# Fitting a nanobody to the strands and loops of a bacterial acetyltransferase

A protein surface rich in glycine, proline and small side chains poses an awkward chemical problem: much of what it offers is backbone, both flat peptide faces and polar groups that would otherwise bind water. The site considered here, on a bacterial acetyltransferase, mixed such stretches with valines and acidic residues.

Target sequence: MNGRRVRLGKRNVVNFGTLIDGRTFPVTFGDDVSIGPEATILTLGHDPQSTSFETAGGPVVIGNRTWIGYRAIIMPGVSIGEGAVVAAGAVVTKDVDPFTIVAGVPAKPIGKRSDKLNYQLGFHPLFR

Starting nanobody (VHH): QVQLQESGGGLVQAGGSLRLSCKASGIILSRSITTWYRQAPGKERELVALITRFGEINTVDSVKGRFTISRDNVQNTVYLEMNNLKPEDTAVYYCNAFVRDTRTLYWGQGTQVTVSS

Co-folded model of the target and the binder:
């Protein structure tokens, strides 16, 4: 399988033992992403609701300034929004909203990242 | 019936600009990952840019600063603004949309972009 469907942004940290499967569908990362050791990002699998042998899959998109925890698993077709955190050991089966912390199997929201106020207050406002 | 219709391709001189459109019917692009790909003759199809349902964008380095993807939710259309075009940008450009809820990928028919020196 050709690995060129994996695209990294700038200043990303991908720790040892991490598997990123960009065989058929792309895996794209924004900037400043931290991926903990032994994480797994999948783009192929089978739909458990399917009665056929069909391969199911989808692209995975990981937003800027995200944190993917130790041994987390990202399932096919998931978008992880900017600033989101995937806790260690989580299995993410659905999109994660920006600045949301998810944990567990299956991953569920457990909190929000609200510590961006210092940067947002120093930035030029886009809305008036 | 789901359809993705690309338009806006054509012949343009190097340094010129084009705006591609991918208009959808039967699906809502603001609930999808919408991606532009291109395929030059004899080459594999390659990702150019994408936009998520959150409006978050990823653009490949070779076209960053020249190409801009955007979405108009009212028109249910995704655009690719291509500036400072180069002969190596010559390709058929394809739109696709991945709908997470149905786990289904839809492709458009493609639109030709030809950049002459």
């Amino acid at each position: 399988m050709n690995g060129r469907r994996v695209r990294l942004g700038k200043r990303n940290v991908v720790n040892f033992g991490t598997l990123i499967d960009g065989r058929t569908f792309p895996v794209t990362f924004g900037d400043d992403v931290s991926i903990g050791p032994e994480a797994t990002i999948l783009t192929l699998g089978h739909d458990p609701q399917s009665t056929s042998f069909e391969t199911a899959g989808g692209p995975v998109v990981i937003g800027n300034r995200t944190w993917i925890g130790y041994r987390a698993i990202i399932m096919p077709g998931v978008s992880i929004g900017e600033g989101a955190v995937v806790a260690a050991g989580a299995v993410v089966t659905k999109d994660v909203d920006p600045f949301t912390i998810v944990a567990g199997v299956p991953a569920k929201p457990i909190g929000k990242r609200s510590d961006k106020l210092n940067y947002q207050l120093g930035f030029h406002p886009l809305f008036r | 019936q789901v359809q993705l219709q690309e338009s806006g391709g054509g012949l343009v001189q190097a340094g010129g600009s084009l705006r591609l459109s991918c208009k959808a019917s039967g699906i809502i692009l603001s609930r999808s990952i919408t991606t532009w790909y291109r395929q030059a003759p004899g080459k594999e199809r390659e990702l150019v840019a994408l936009i998520t349902r959150f409006g978050e964008i990823n653009t490949v380095d070779s076209v960053k600063g020249r190409f801009t993807i955007s979405r108009d939710n009212v028109q249910n259309t995704v655009y690719l603004e291509m500036n400072n075009l180069k002969p190596e940008d010559t390709a058929v450009y394809y739109c696709n949309a991945f709908v997470r809820d149905t786990r289904t990928l839809y492709w458009g028919q493609g639109t030709q972009v030809t950049v002459s020196s």

Residues are numbered sequentially along each chain, not by an antibody scheme. All structures and effects on binding described here came from computation, not experiment. Each variant carried one mutation and was compared with the incumbent, the best design up to that point.

## The CDR2 edge along a target strand

The first mutation was Asn58 to Ile, in the nanobody's CDR2. The asparagine had rested against target Thr28 and hydrogen bonded to the backbone of Phe29. Computed binding stayed about level, and the starting design remained the incumbent. Isoleucine lay against Thr28, Phe29 and Gly30, so broader packing may have offset the lost hydrogen bond.

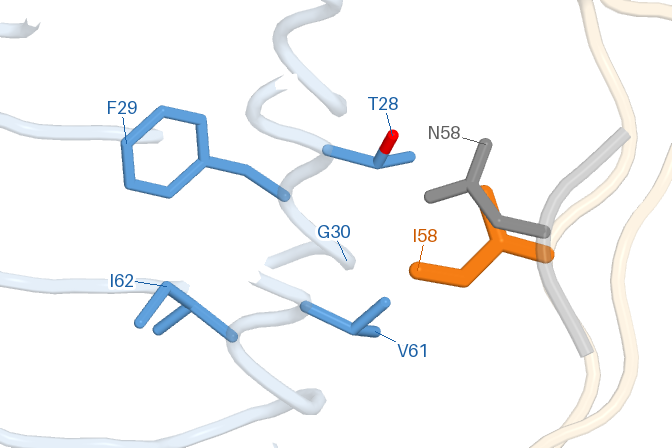
Asn58 to Ile near target Thr28, Phe29 and Gly30, with the old side chain gray, the new one orange and target residues blue. Only one of the repeated predictions is pictured each time, with dashes for its possible hydrogen bonds; the description keeps to bonds found in a majority of the models.

Nanobody Asn58, with its bond to the target strand, was next changed to Arg. Computed binding went down, and Asn stayed. Arginine touched target Thr28, Phe29 and Val61 and bonded to the backbone of Ile62, while nanobody Glu56 lost contact with target Gly81. The long, charged side chain may have crowded its neighbor without gaining a salt bridge in return.

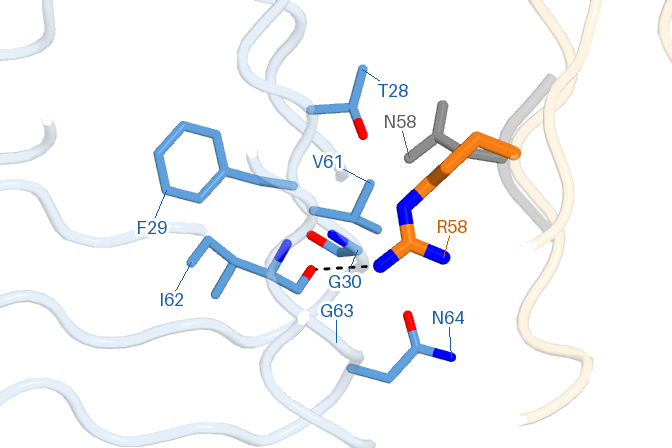
Asn58 to Arg, with target Thr28, Phe29, Val61 and Ile62.

## The arginines of CDR2 and CDR3

In CDR3, Arg100 lay against target Gly77 and hydrogen bonded to the backbone of Thr93. Mutating Arg100 to Gly sent computed binding sharply down, and no reliable complex was predicted. Glycine has no side chain to reach those backbone groups, and it may also have loosened the loop.

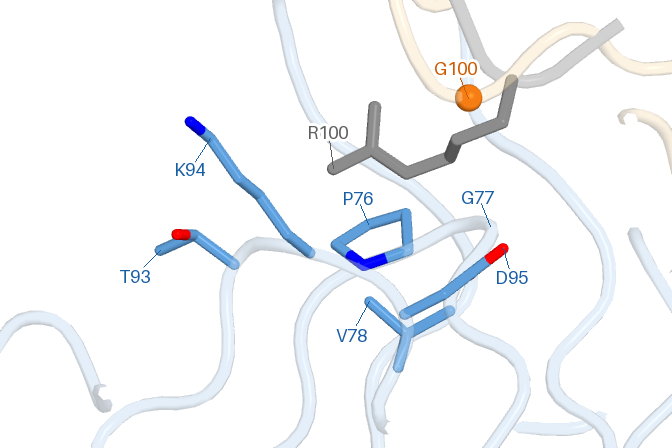
Arg100 to Gly, with target Gly77, Val78 and Thr93.

Arg53 to Ala changed a CDR2 residue that formed salt bridges with target Asp95 and Asp97. Computed binding fell steeply, leaving the nanobody's placement uncertain. The likely reason was that this acidic patch needed a positive partner, which a methyl group could not supply.

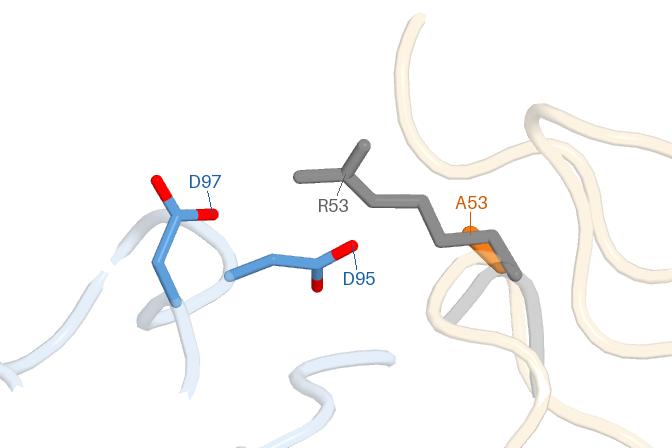
Arg53 to Ala, facing target Asp95 and Asp97.

Another CDR3 arginine made a salt bridge with target Asp47. With Arg103 to Ile, computed binding dropped a long way. Isoleucine only grazed target Ala56 and Gly57, so it apparently gave up the ion pair without providing enough packing to replace it.

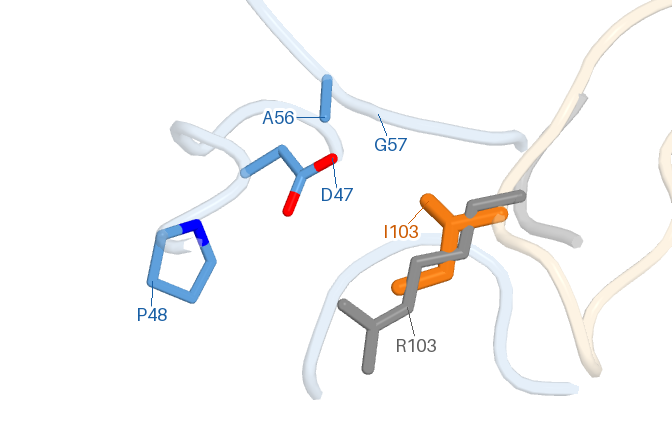
Arg103 to Ile, with target Asp47, Ala56 and Gly57.

## Two phenylalanines on the target's loops

Phe98 to Thr altered a CDR3 ring that covered target Gly57, Gly58, Pro59 and Gly77. A large fall in computed binding followed, with no dependable model of the complex. Glycines leave their peptide planes exposed for a flat ring to lie on, and threonine was probably too small and differently shaped to do the same.

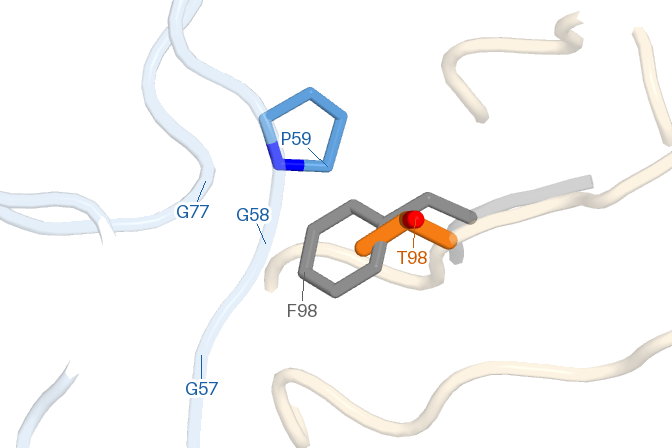
Phe98 to Thr, over target Gly57, Gly58, Pro59 and Gly77.

The CDR2 ring, Phe54, sat among target Ser79, Gly81, Val96, Asp97 and Pro98. Changing Phe54 to Asn brought computed binding far down. Asparagine merely brushed Pro98, and neighboring Arg53 lost its salt bridge with target Asp97, although it gained a bond to the Gly77 backbone. The ring seemed both to fill this spot and to steady the loop.

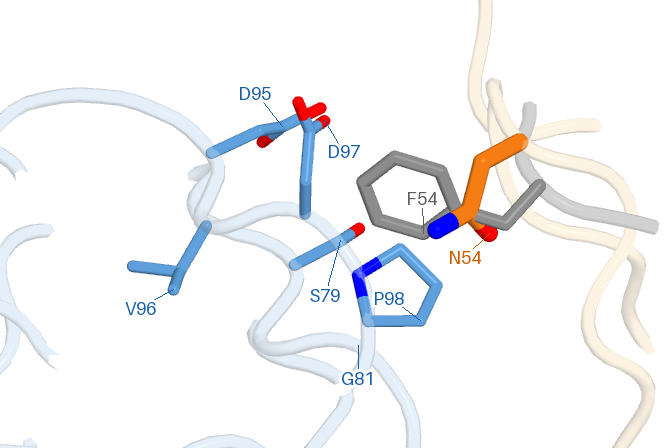
Phe54 to Asn, among target Ser79, Gly81, Val96, Asp97 and Pro98.

Phe54 to Thr put a branched side chain at the same spot by target Val96 and Pro98. Computed binding again went down heavily, this time without a trustworthy placement. Threonine's lone methyl group presumably could not replace a whole ring. The starting design was still the incumbent.

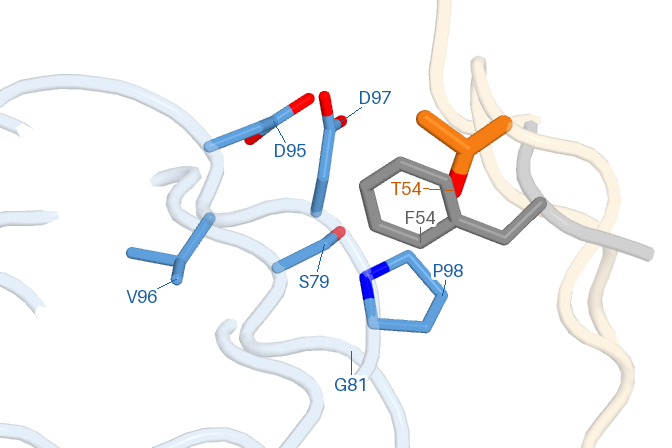
Phe54 to Thr, with target Ser79, Gly81, Val96 and Pro98.

## The CDR3 loop and the acidic rim

Arg103 to Tyr revisited the nanobody residue paired with target Asp47. Computed binding went up, and this variant became the incumbent. The salt bridge was gone, but tyrosine lay against target Ala56, Gly57 and Pro76, where a broad ring plausibly covered what isoleucine could not. Nanobody Arg100 also gained a hydrogen bond to the backbone of target Gly77 and a contact with Val78. Nanobody Leu105 met target Phe25 too, but it had done so in several poorer variants, so that contact explained little.

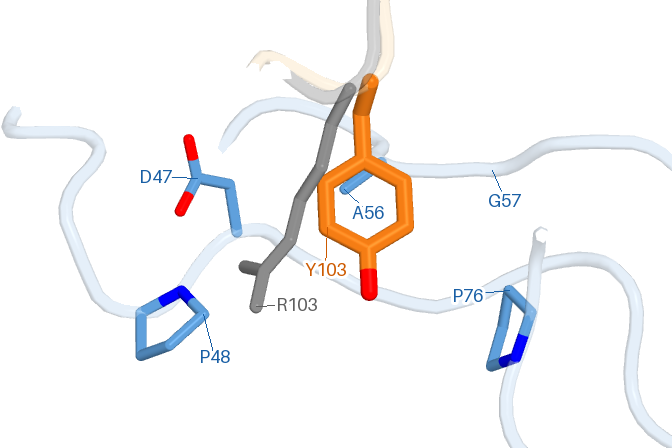
Arg103 to Tyr, with target Asp47, Ala56, Gly57 and Pro76.

With Tyr103 in place, CDR2 Glu56 was changed to Ile. The glutamate had touched target Gly81 and Glu82 and hydrogen bonded to the Glu82 backbone, while sitting close to that residue's negative charge. Computed binding fell severely, and the complex could not be modelled with confidence. The hydrogen bond, which isoleucine's side chain cannot make, may have mattered more than the repulsion.

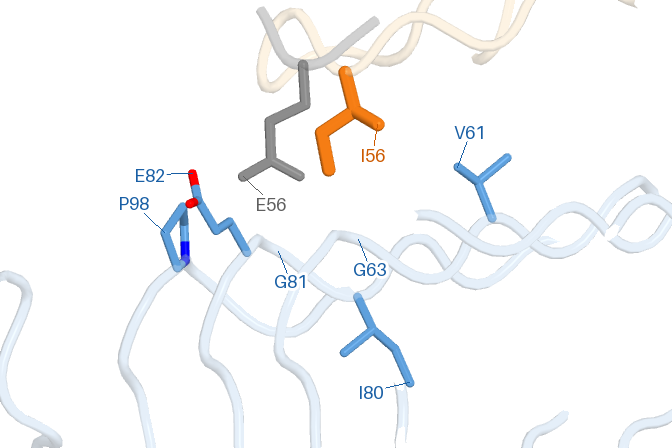
Glu56 to Ile, beside target Gly81 and Glu82.

Tyr103 to Glu replaced the nanobody ring lying on target Ala56, Gly57 and Pro76. The result was a steep decline in computed binding. Glutamate kept only a glancing contact with Gly57, probably because a carboxylate offers little flat surface and prefers to remain in water.

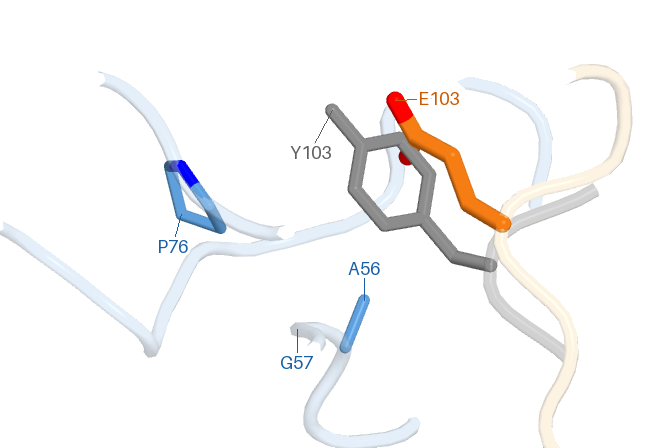
Tyr103 to Glu, with target Ala56, Gly57 and Pro76.

Phe98 to Met placed a flexible, nonpolar side chain where the CDR3 ring had covered target Pro59 and the surrounding glycines. Computed binding went far down, and no convincing complex emerged. Together with the threonine variant, this suggested that the patch needed a rigid, flat partner, and that hydrophobicity alone was insufficient.

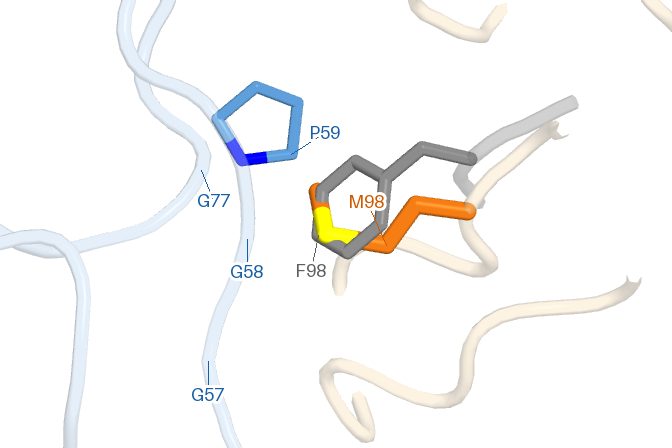
Phe98 to Met, over target Gly57, Gly58, Pro59 and Gly77.

In the incumbent, nanobody Arg100 bonded to the backbones of target Pro76, Gly77 and Thr93 and rested on Gly77 and Val78. Arg100 to Leu lowered computed binding greatly and left the binding mode unresolved. Leucine restored some of the bulk that glycine lacked, but neither has side-chain donors, which pointed to the guanidinium's hydrogen bonds as the important feature.

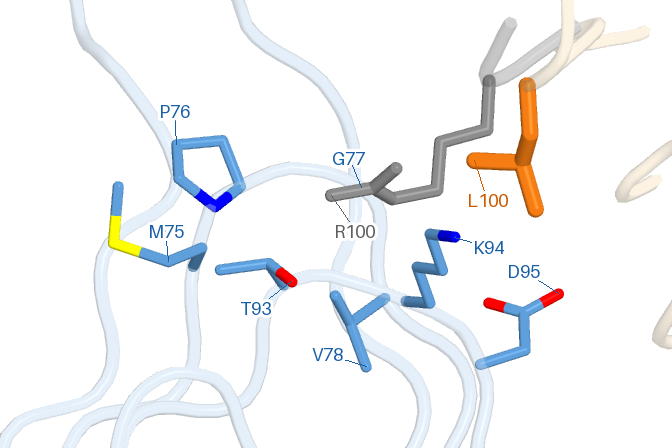
Arg100 to Leu, laid onto the earlier design's pose, with target Pro76, Gly77, Val78 and Thr93.

Tyr103 to Leu put an aliphatic nanobody side chain opposite target Ala56, Gly57 and Pro76, the ring's partners. Computed binding went down, though less drastically than with glutamate. Leucine reached all three residues but touched them only lightly, consistent with a shallow surface better covered by a ring. Tyr103 was kept.

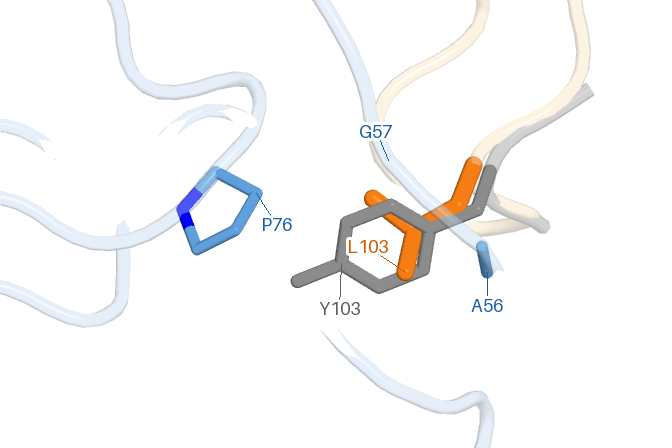
Tyr103 to Leu, with target Ala56, Gly57 and Pro76.

## CDR2 and neighboring CDR1

Phe54 to Pro changed the nanobody ring nestled between target Ser79, Gly81 and the Val96 to Pro98 stretch. Computed binding suffered a large drop, and the nanobody had no well-defined position. Like asparagine and threonine, proline probably left the space underfilled, and its constrained backbone may also have distorted CDR2.

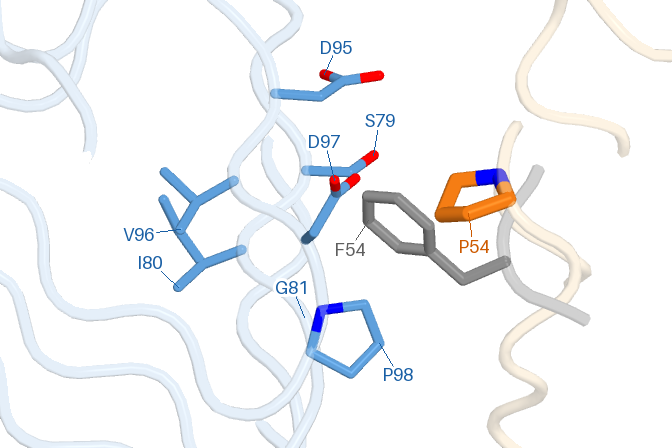
Phe54 to Pro, among target Ser79, Gly81, Val96, Asp97 and Pro98.

In CDR1, Ile33 touched only target Val61. Mutating Ile33 to Leu raised computed binding, giving a new incumbent that carried both Leu33 and Tyr103. Leucine retained the Val61 contact and added target Pro59. The two side chains are isomers, so the gain probably came from shape: branching one carbon farther from the backbone let leucine span both nonpolar residues.

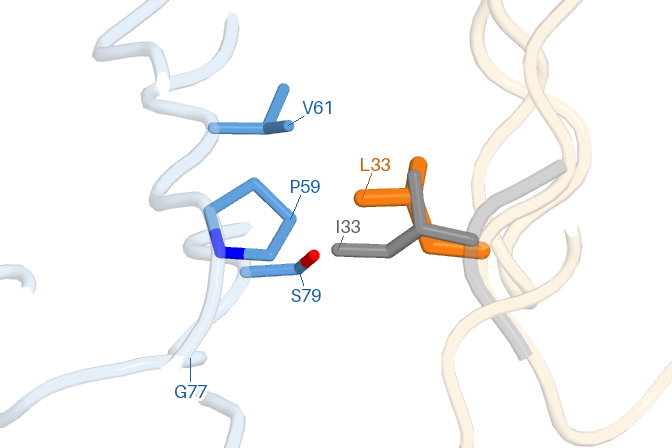
Ile33 to Leu, with target Pro59 and Val61.

Glu56 to Lys reversed the charge of the nanobody residue that bonded to the backbone of target Glu82 and lay near its carboxylate. Down went computed binding, by a wide margin, with no credible complex predicted. Lysine might have paired with Glu82, but like isoleucine it cannot accept a hydrogen bond through its side chain. That shared loss was a plausible explanation.

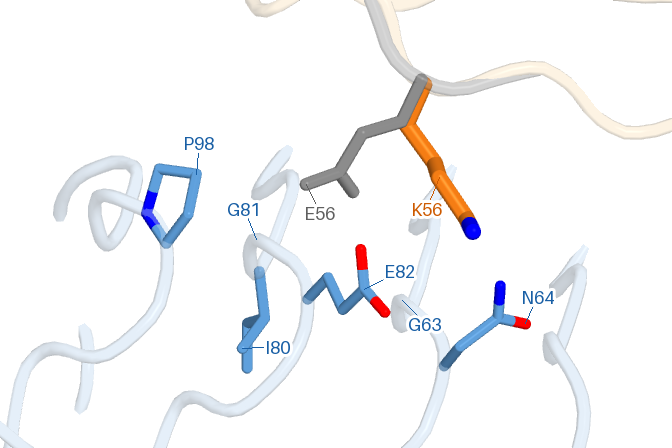
Glu56 to Lys, laid onto the earlier design's pose, beside target Gly81 and Glu82.

Arg53 to Lys kept a positive charge on the CDR2 residue that lay against target Asp95 and formed salt bridges with Asp95 and Asp97. Computed binding rose, and Lys53 joined the incumbent. Lysine preserved the packing and salt bridge with Asp95 but lost the bridge to Asp97, so the contacts did not explain the gain. Set beside the alanine variant, it suggested that one well-placed ion pair sufficed.

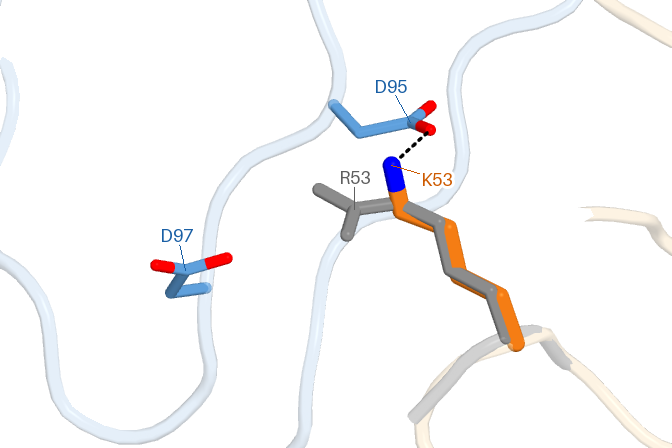
Arg53 to Lys, facing target Asp95 and Asp97.

## The interface as a whole

The best design combined Ile33 to Leu, Arg53 to Lys and Arg103 to Tyr. Its computed binding was far above that of the starting nanobody, and its interface was predicted with confidence.

Final nanobody: QVQLQESGGGLVQAGGSLRLSCKASGIILSRSLTTWYRQAPGKERELVALITKFGEINTVDSVKGRFTISRDNVQNTVYLEMNNLKPEDTAVYYCNAFVRDTYTLYWGQGTQVTVSS

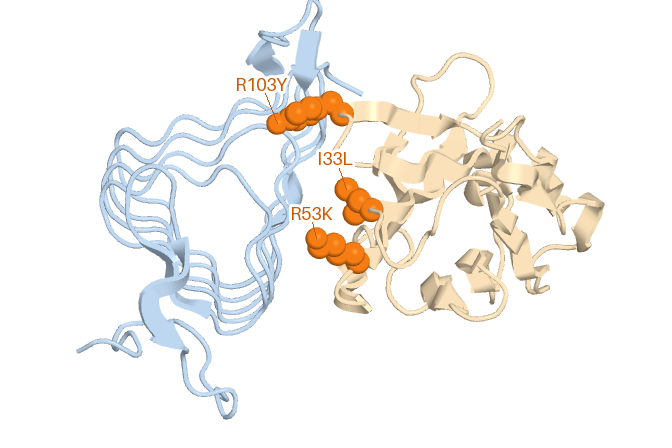
The whole final complex, with the target pale blue, the nanobody pale orange and the side chains that differ from the start as orange spheres.

The predictions favored aromatic rings at three nanobody positions: Phe54 by target Val96 and Pro98, Phe98 over the Gly57 to Pro59 stretch, and Tyr103 against Ala56, Gly57 and Pro76. Leucine was preferred at nanobody position 33, where it reached both target Pro59 and Val61.

Around this packing, the predictions favored specific polar groups on the nanobody: Arg100 bonding to the backbone of target Pro76, Gly77 and Thr93, Glu56 bonding to the backbone of target Glu82, and a positive residue at 53, preferably lysine, facing target Asp95. Position 58 accepted Asn or Ile about equally, but Arg less well.

The changes to avoid, by these predictions, were replacing the rings with small, aliphatic or acidic side chains, removing the charge at 53, and giving up the backbone hydrogen bonds at 56 or 100, even to relieve an apparent clash of like charges.